Refining a two-helix minibinder against an asparagus pentatricopeptide repeat protein

The binder covers a mostly helical surface toward the C-terminal end of the target sequence, where nonpolar side chains are bordered by charged and polar ones. The target is pentatricopeptide repeat-containing protein At1g05600-like isoform X1 from Asparagus officinalis, possibly just one domain of it. All structures and binding changes here are computed, not measured.

Target: MCNRGFRPTVGLYEKKIAALCDDKRVGDAVRALETEMKGRGCVPSVRVYDLIMGGFCKEGKAMRAAEMLKRMERQVGCVAKKESFEIVVNGLLGERKFVEASEVLEKMARRRYWAGGEVYSEVVRGLCCAGRRYEAVLWLEEMASQEKVPEVSAWSSLVSLVCVDHDSVQLSSCLDSVADD

Starting binder: MEELKRELKEYQKELDEAEKELKRLKRMLREKGKDPEIERRKKRTKVRMLHLMLKIIKLKMMIQAIESQ

Residues numbered up to 69 below are the binder's, and those above 130 are the target's. The binder's first helix runs past Gln170, Cys174 and Ser177, while its second crosses Trp155 on the way from Val178 to Tyr134. Each round mutates the parent sequence, meaning the best design so far, and is compared with it.

The first round changes glutamate 19 to tyrosine and leucine 50 to phenylalanine, which the model estimates diminishes binding. Tyr19, on the first helix, loses the glutamate's hydrogen bonds to Ser173 and Ser177. Phe50, on the second, keeps Trp155 but leaves Val149 and Val178 for Leu140, Met143 and Ala144. Either change could be responsible, and neither is kept.

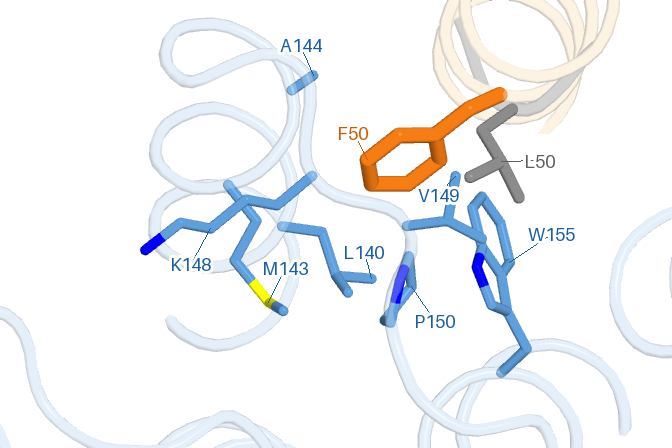
Leucine 50 to phenylalanine near Leu140, Ala144 and Trp155, with the old side chain gray, the new one orange and target residues blue. These views use one predicted model apiece and draw its polar contacts as dashes; the text counts only contacts that most of the models share.

Next come lysine 46 to glutamine and leucine 50 to lysine, and the predicted verdict is strongly detrimental. Gln46 gives up a salt bridge to Asp181 and a hydrogen bond to the Val178 backbone. Lys50 loses Trp155 and brings a charge among valines, which is probably costly. The parent stands.

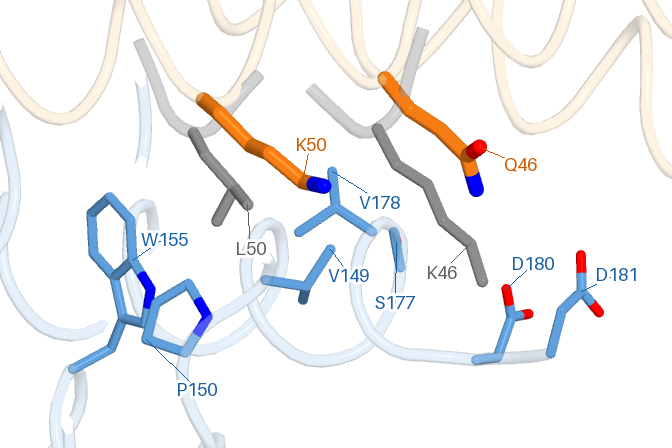
Leucine 50 to lysine and lysine 46 to glutamine, with Trp155, Val178 and Asp181.

With glutamate 19 to aspartate alone, the modelled grip is tighter than before. The shorter acid keeps Cys174 and the hydrogen bond to Ser177, but drops the one to Ser173. The contacts don't explain the gain, though a less flexible side chain may be cheaper to hold still. This becomes the parent sequence.

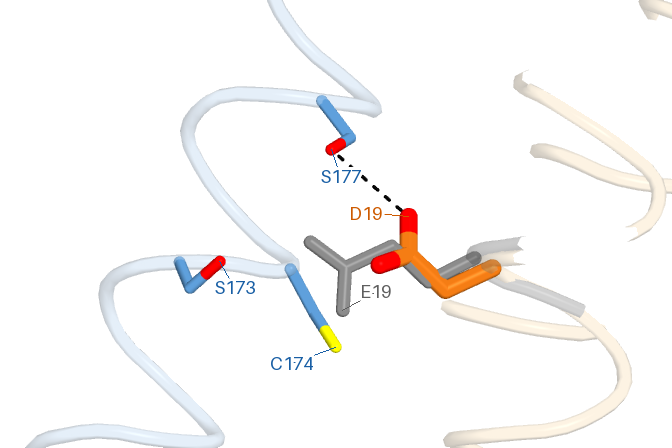
Glutamate 19 to aspartate beside Ser173, Cys174 and Ser177.

The model estimates that leucine 15 to glutamate with leucine 22 to methionine weakens binding. Glu15 still lies against Gln170 and Cys174, but puts a charge where a nonpolar side chain sat, and Met22 only grazes Ser177, which the leucine rested on. Both are discarded.

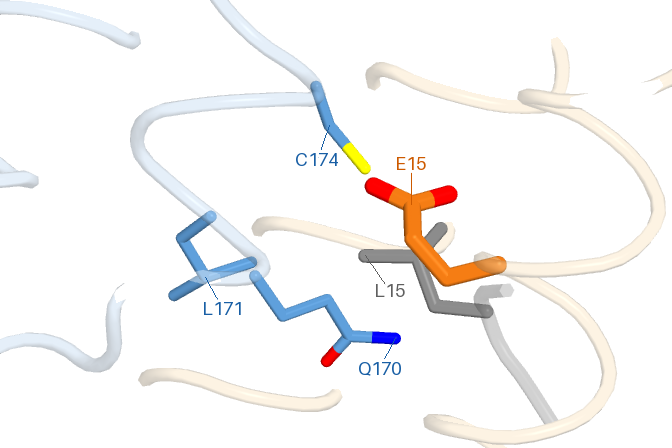
Leucine 15 to glutamate near Gln170, Leu171 and Cys174.

Valine 47 to tyrosine with isoleucine 57 to lysine is predicted to be beneficial. Where the valine touched Glu147, Tyr47 lies against Val149, Val152 and Trp155 and hydrogen bonds to the backbone of Pro150 and Val152. Lys57 trades nonpolar contacts with Trp155, Leu158 and Val162 for Val137, Cys163 and a salt bridge to Asp165, despite the like charge of nearby Arg133. Leu50 also picks up Ser156 and Val159, suggesting that the helix reseats. The credit can't be divided, and both mutations carry forward.

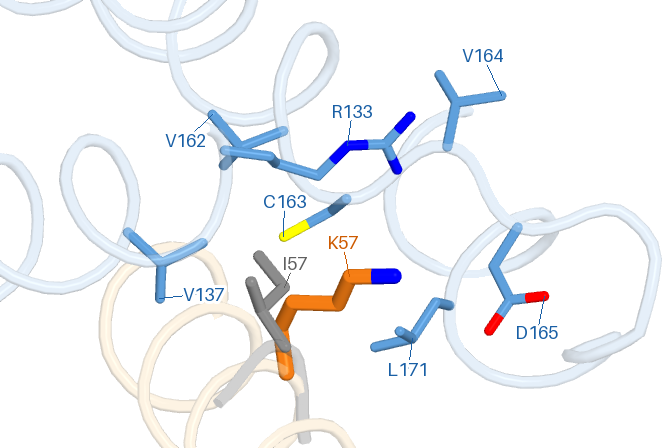
Isoleucine 57 to lysine among Arg133, Val137, Cys163 and Asp165.

After lysine 46 to tyrosine and leucine 50 to tryptophan, the computed grip is looser. Tyr46 loses Val152 and the hydrogen bond to Val178. Trp50 keeps the leucine's partners and adds Val152, but Tyr47 loses its backbone hydrogen bonds, perhaps crowded by the new rings. The parent stays.

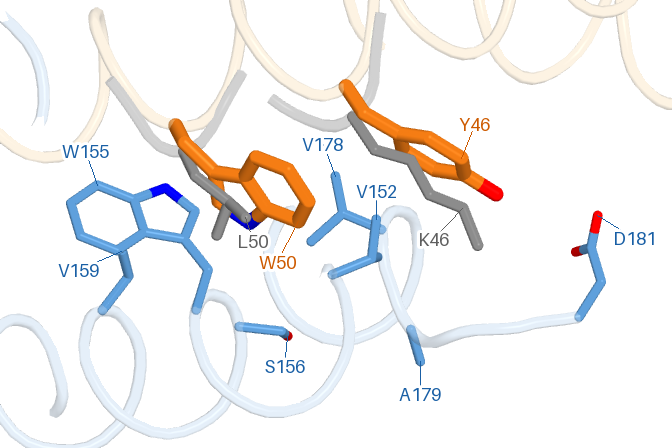
Leucine 50 to tryptophan and lysine 46 to tyrosine, with Val152, Trp155 and Val178.

The model estimates that methionine 62 to phenylalanine leaves binding about the same. The methionine rests against Tyr134 at the edge of the interface, and the ring merely brushes it, so this contact probably matters little. Methionine is retained.

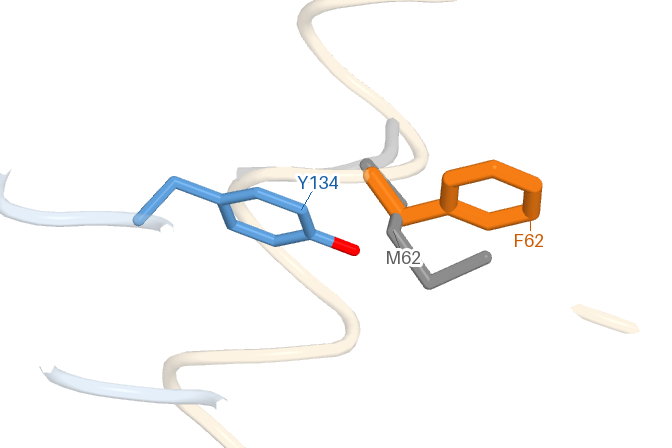
Methionine 62 to phenylalanine next to Tyr134.

For aspartate 16 to tyrosine with leucine 50 to glycine, the predicted verdict is severely detrimental. The model can't place this variant reliably, so its contacts are unknown. The pair removes the aspartate that hydrogen bonds to Gln170 and the side chain covering Trp155, Val159 and Val178, and glycine may also destabilize the helix. Neither is adopted.

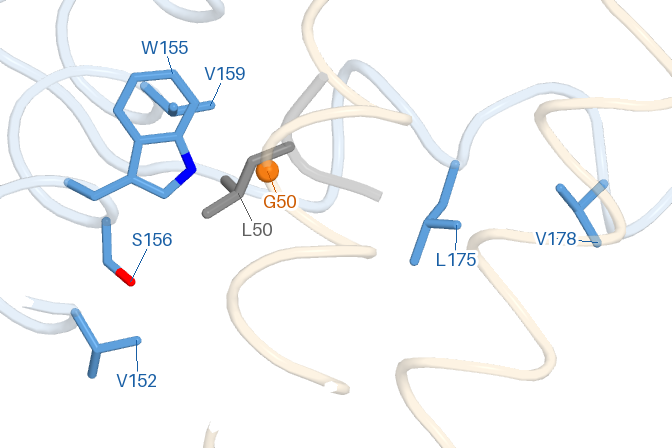
Leucine 50 to glycine, with Trp155, Ser156, Val159 and Val178.

The aspartate 19 to threonine variant is predicted to hold about as tightly as the parent. Thr19 loses the Ser177 hydrogen bond and hardly reaches Cys174, while Lys57 gains a salt bridge to Asp167. Either the hydrogen bond is dispensable or that gain offsets it. Aspartate stays.

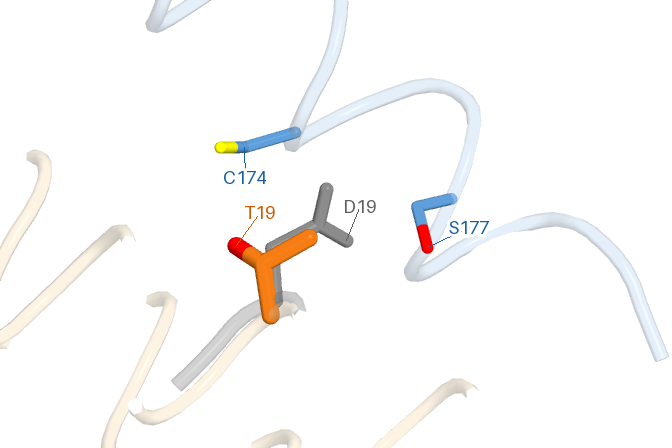
Aspartate 19 to threonine beside Cys174 and Ser177.

The model estimates that lysine 43 to histidine with leucine 54 to isoleucine boosts binding. His43 gives up a salt bridge to Glu151 and finds no lasting partner. Ile54 meets the same Leu140, Glu141, Trp155 and Val159 as the leucine did, but Met53 now reaches Val159, and Lys58 settles against Val137 and Glu141. A snugger fit is plausible, though neither mutation is tested alone. Both enter the parent sequence.

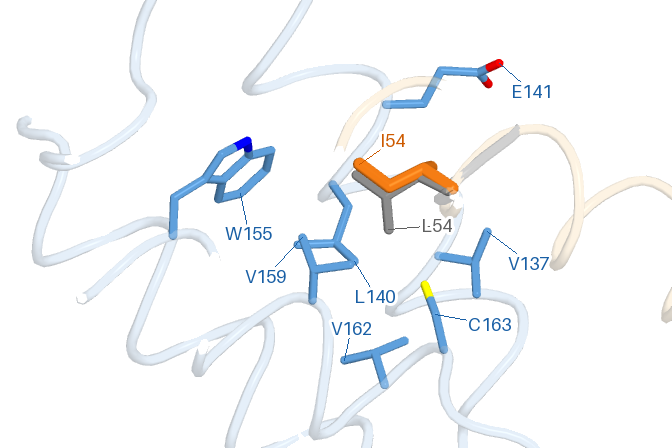
Leucine 54 to isoleucine among Leu140, Glu141, Trp155 and Val159.

Leucine 15 to serine with methionine 61 to aspartate comes out as detrimental in the prediction. Ser15 loses Gln170 and scarcely touches Cys174, and the nearby Gln12 lets go of Gln170 too. Asp61 keeps Tyr134 but loses Arg133, despite their opposite charges. Reduced nonpolar coverage is a likely cause, and the pair is dropped.

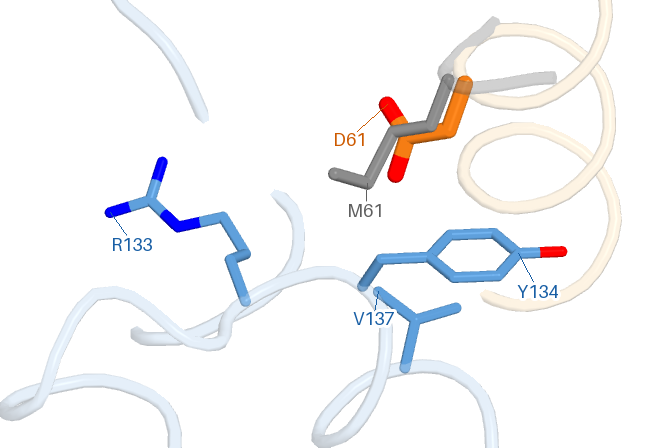
Methionine 61 to aspartate near Arg133, Tyr134 and Val137.

With leucine 22 to serine and isoleucine 54 to aspartate, the expected grip is far looser, and no trustworthy bound structure emerges. In the parent's arrangement, Asp54 would bury a charge against Leu140, Trp155 and Val159, right beside acidic Glu141. That looks the likelier problem, although Ser22 also removes the leucine lying on Ser177. The parent is unchanged.

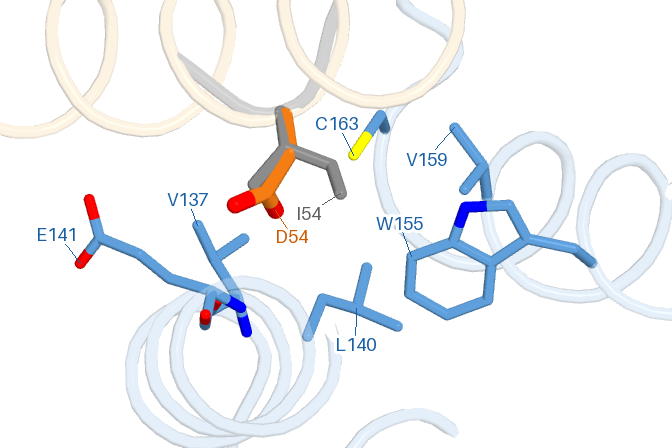
Isoleucine 54 to aspartate, laid onto the parent's pose, with Leu140, Glu141, Trp155 and Val159.

The model estimates that glutamine 12 to glutamate with leucine 50 to alanine reduces binding. Glu12 preserves the glutamine's contacts with Gln170, although Asp16 loses its hydrogen bond there. Ala50 reaches only Val159, leaving Trp155, Ser156 and Val178, so it is probably too small for the site. Neither is kept.

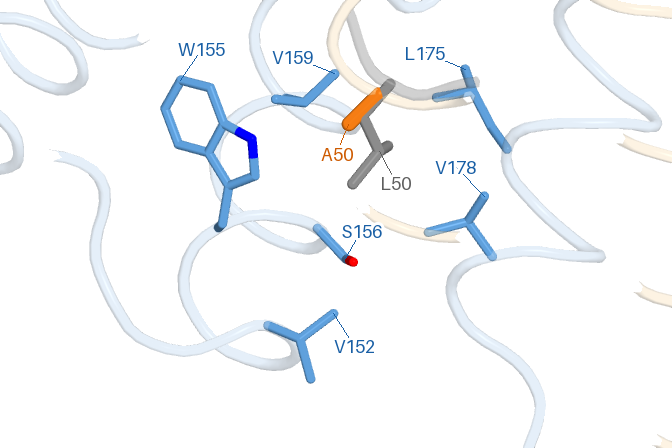
Leucine 50 to alanine, with Trp155, Ser156, Val159 and Val178.

Isoleucine 54 to leucine and lysine 57 to isoleucine restore two starting residues, and the computed verdict is strongly detrimental. Leu54 loses Val159. Ile57 returns to Trp155, Leu158 and Val162 at the expense of the Asp165 salt bridge, and Tyr47 loses its backbone hydrogen bonds. These positions may work together to seat the helix. The parent stands.

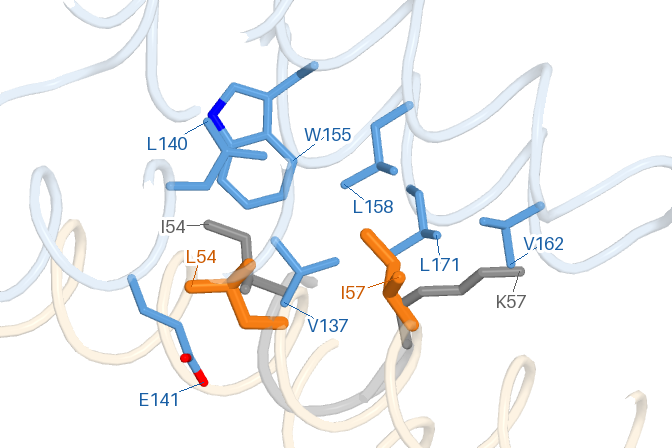
Isoleucine 54 to leucine and lysine 57 to isoleucine, with Leu140, Trp155, Leu158 and Val162.

With lysine 58 to glutamate and methionine 61 to glutamate, the modelled grip is looser than before. Glu58 replaces a salt bridge to Glu141 with a like-charge encounter, and Glu61 loses Arg133. His51 and Lys55 pick up Glu141, apparently without making up the difference, so both mutations are set aside.

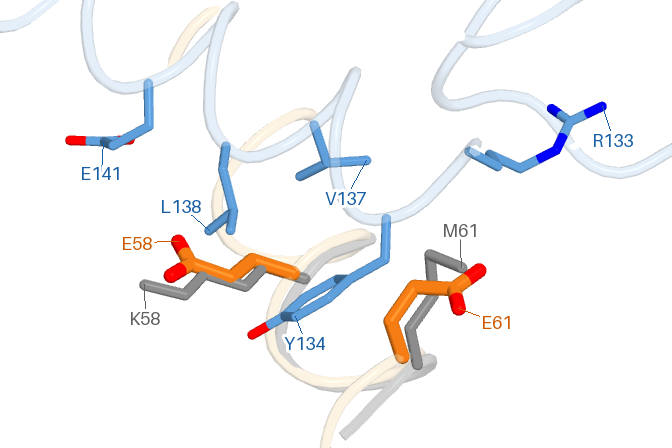
Lysine 58 and methionine 61 to glutamate, with Arg133, Tyr134, Val137 and Glu141.

The best design carries Asp19, His43, Tyr47, Ile54 and Lys57. It is predicted to bind far better than the start, with a confidently modelled interface.

Final binder: MEELKRELKEYQKELDEADKELKRLKRMLREKGKDPEIERRKHRTKYRMLHLMIKIKKLKMMIQAIESQ

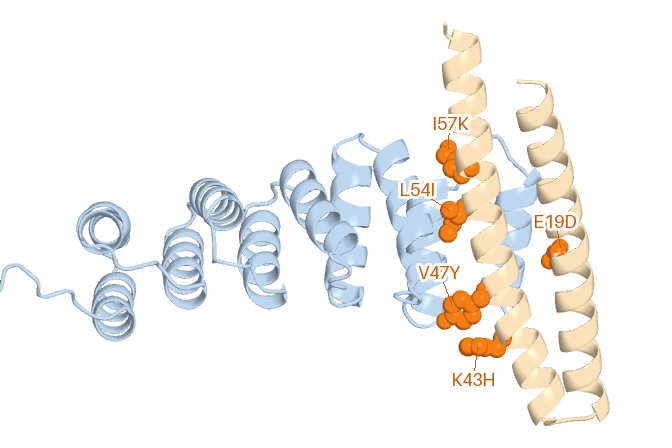
The final complex, with the target pale blue, the binder pale orange and side chains that differ from the start as orange spheres.

The predictions favor a nonpolar center on the second helix, with leucine at 50 and isoleucine at 54 covering Trp155 and Val159, alongside Met53. Around it they favor Tyr47 reaching the backbone of Pro150 and Val152, and lysines at 46, 57 and 58 facing Asp181, Asp165 and Glu141. On the first helix, they favor keeping Leu15 and Leu22, with a short polar side chain, aspartate or threonine, at 19. Position 62 appears tolerant. They disfavor charge at 50 or 54, smaller or aromatic residues at 50, and acids at 58 and 61, though each of these warnings comes from paired mutations.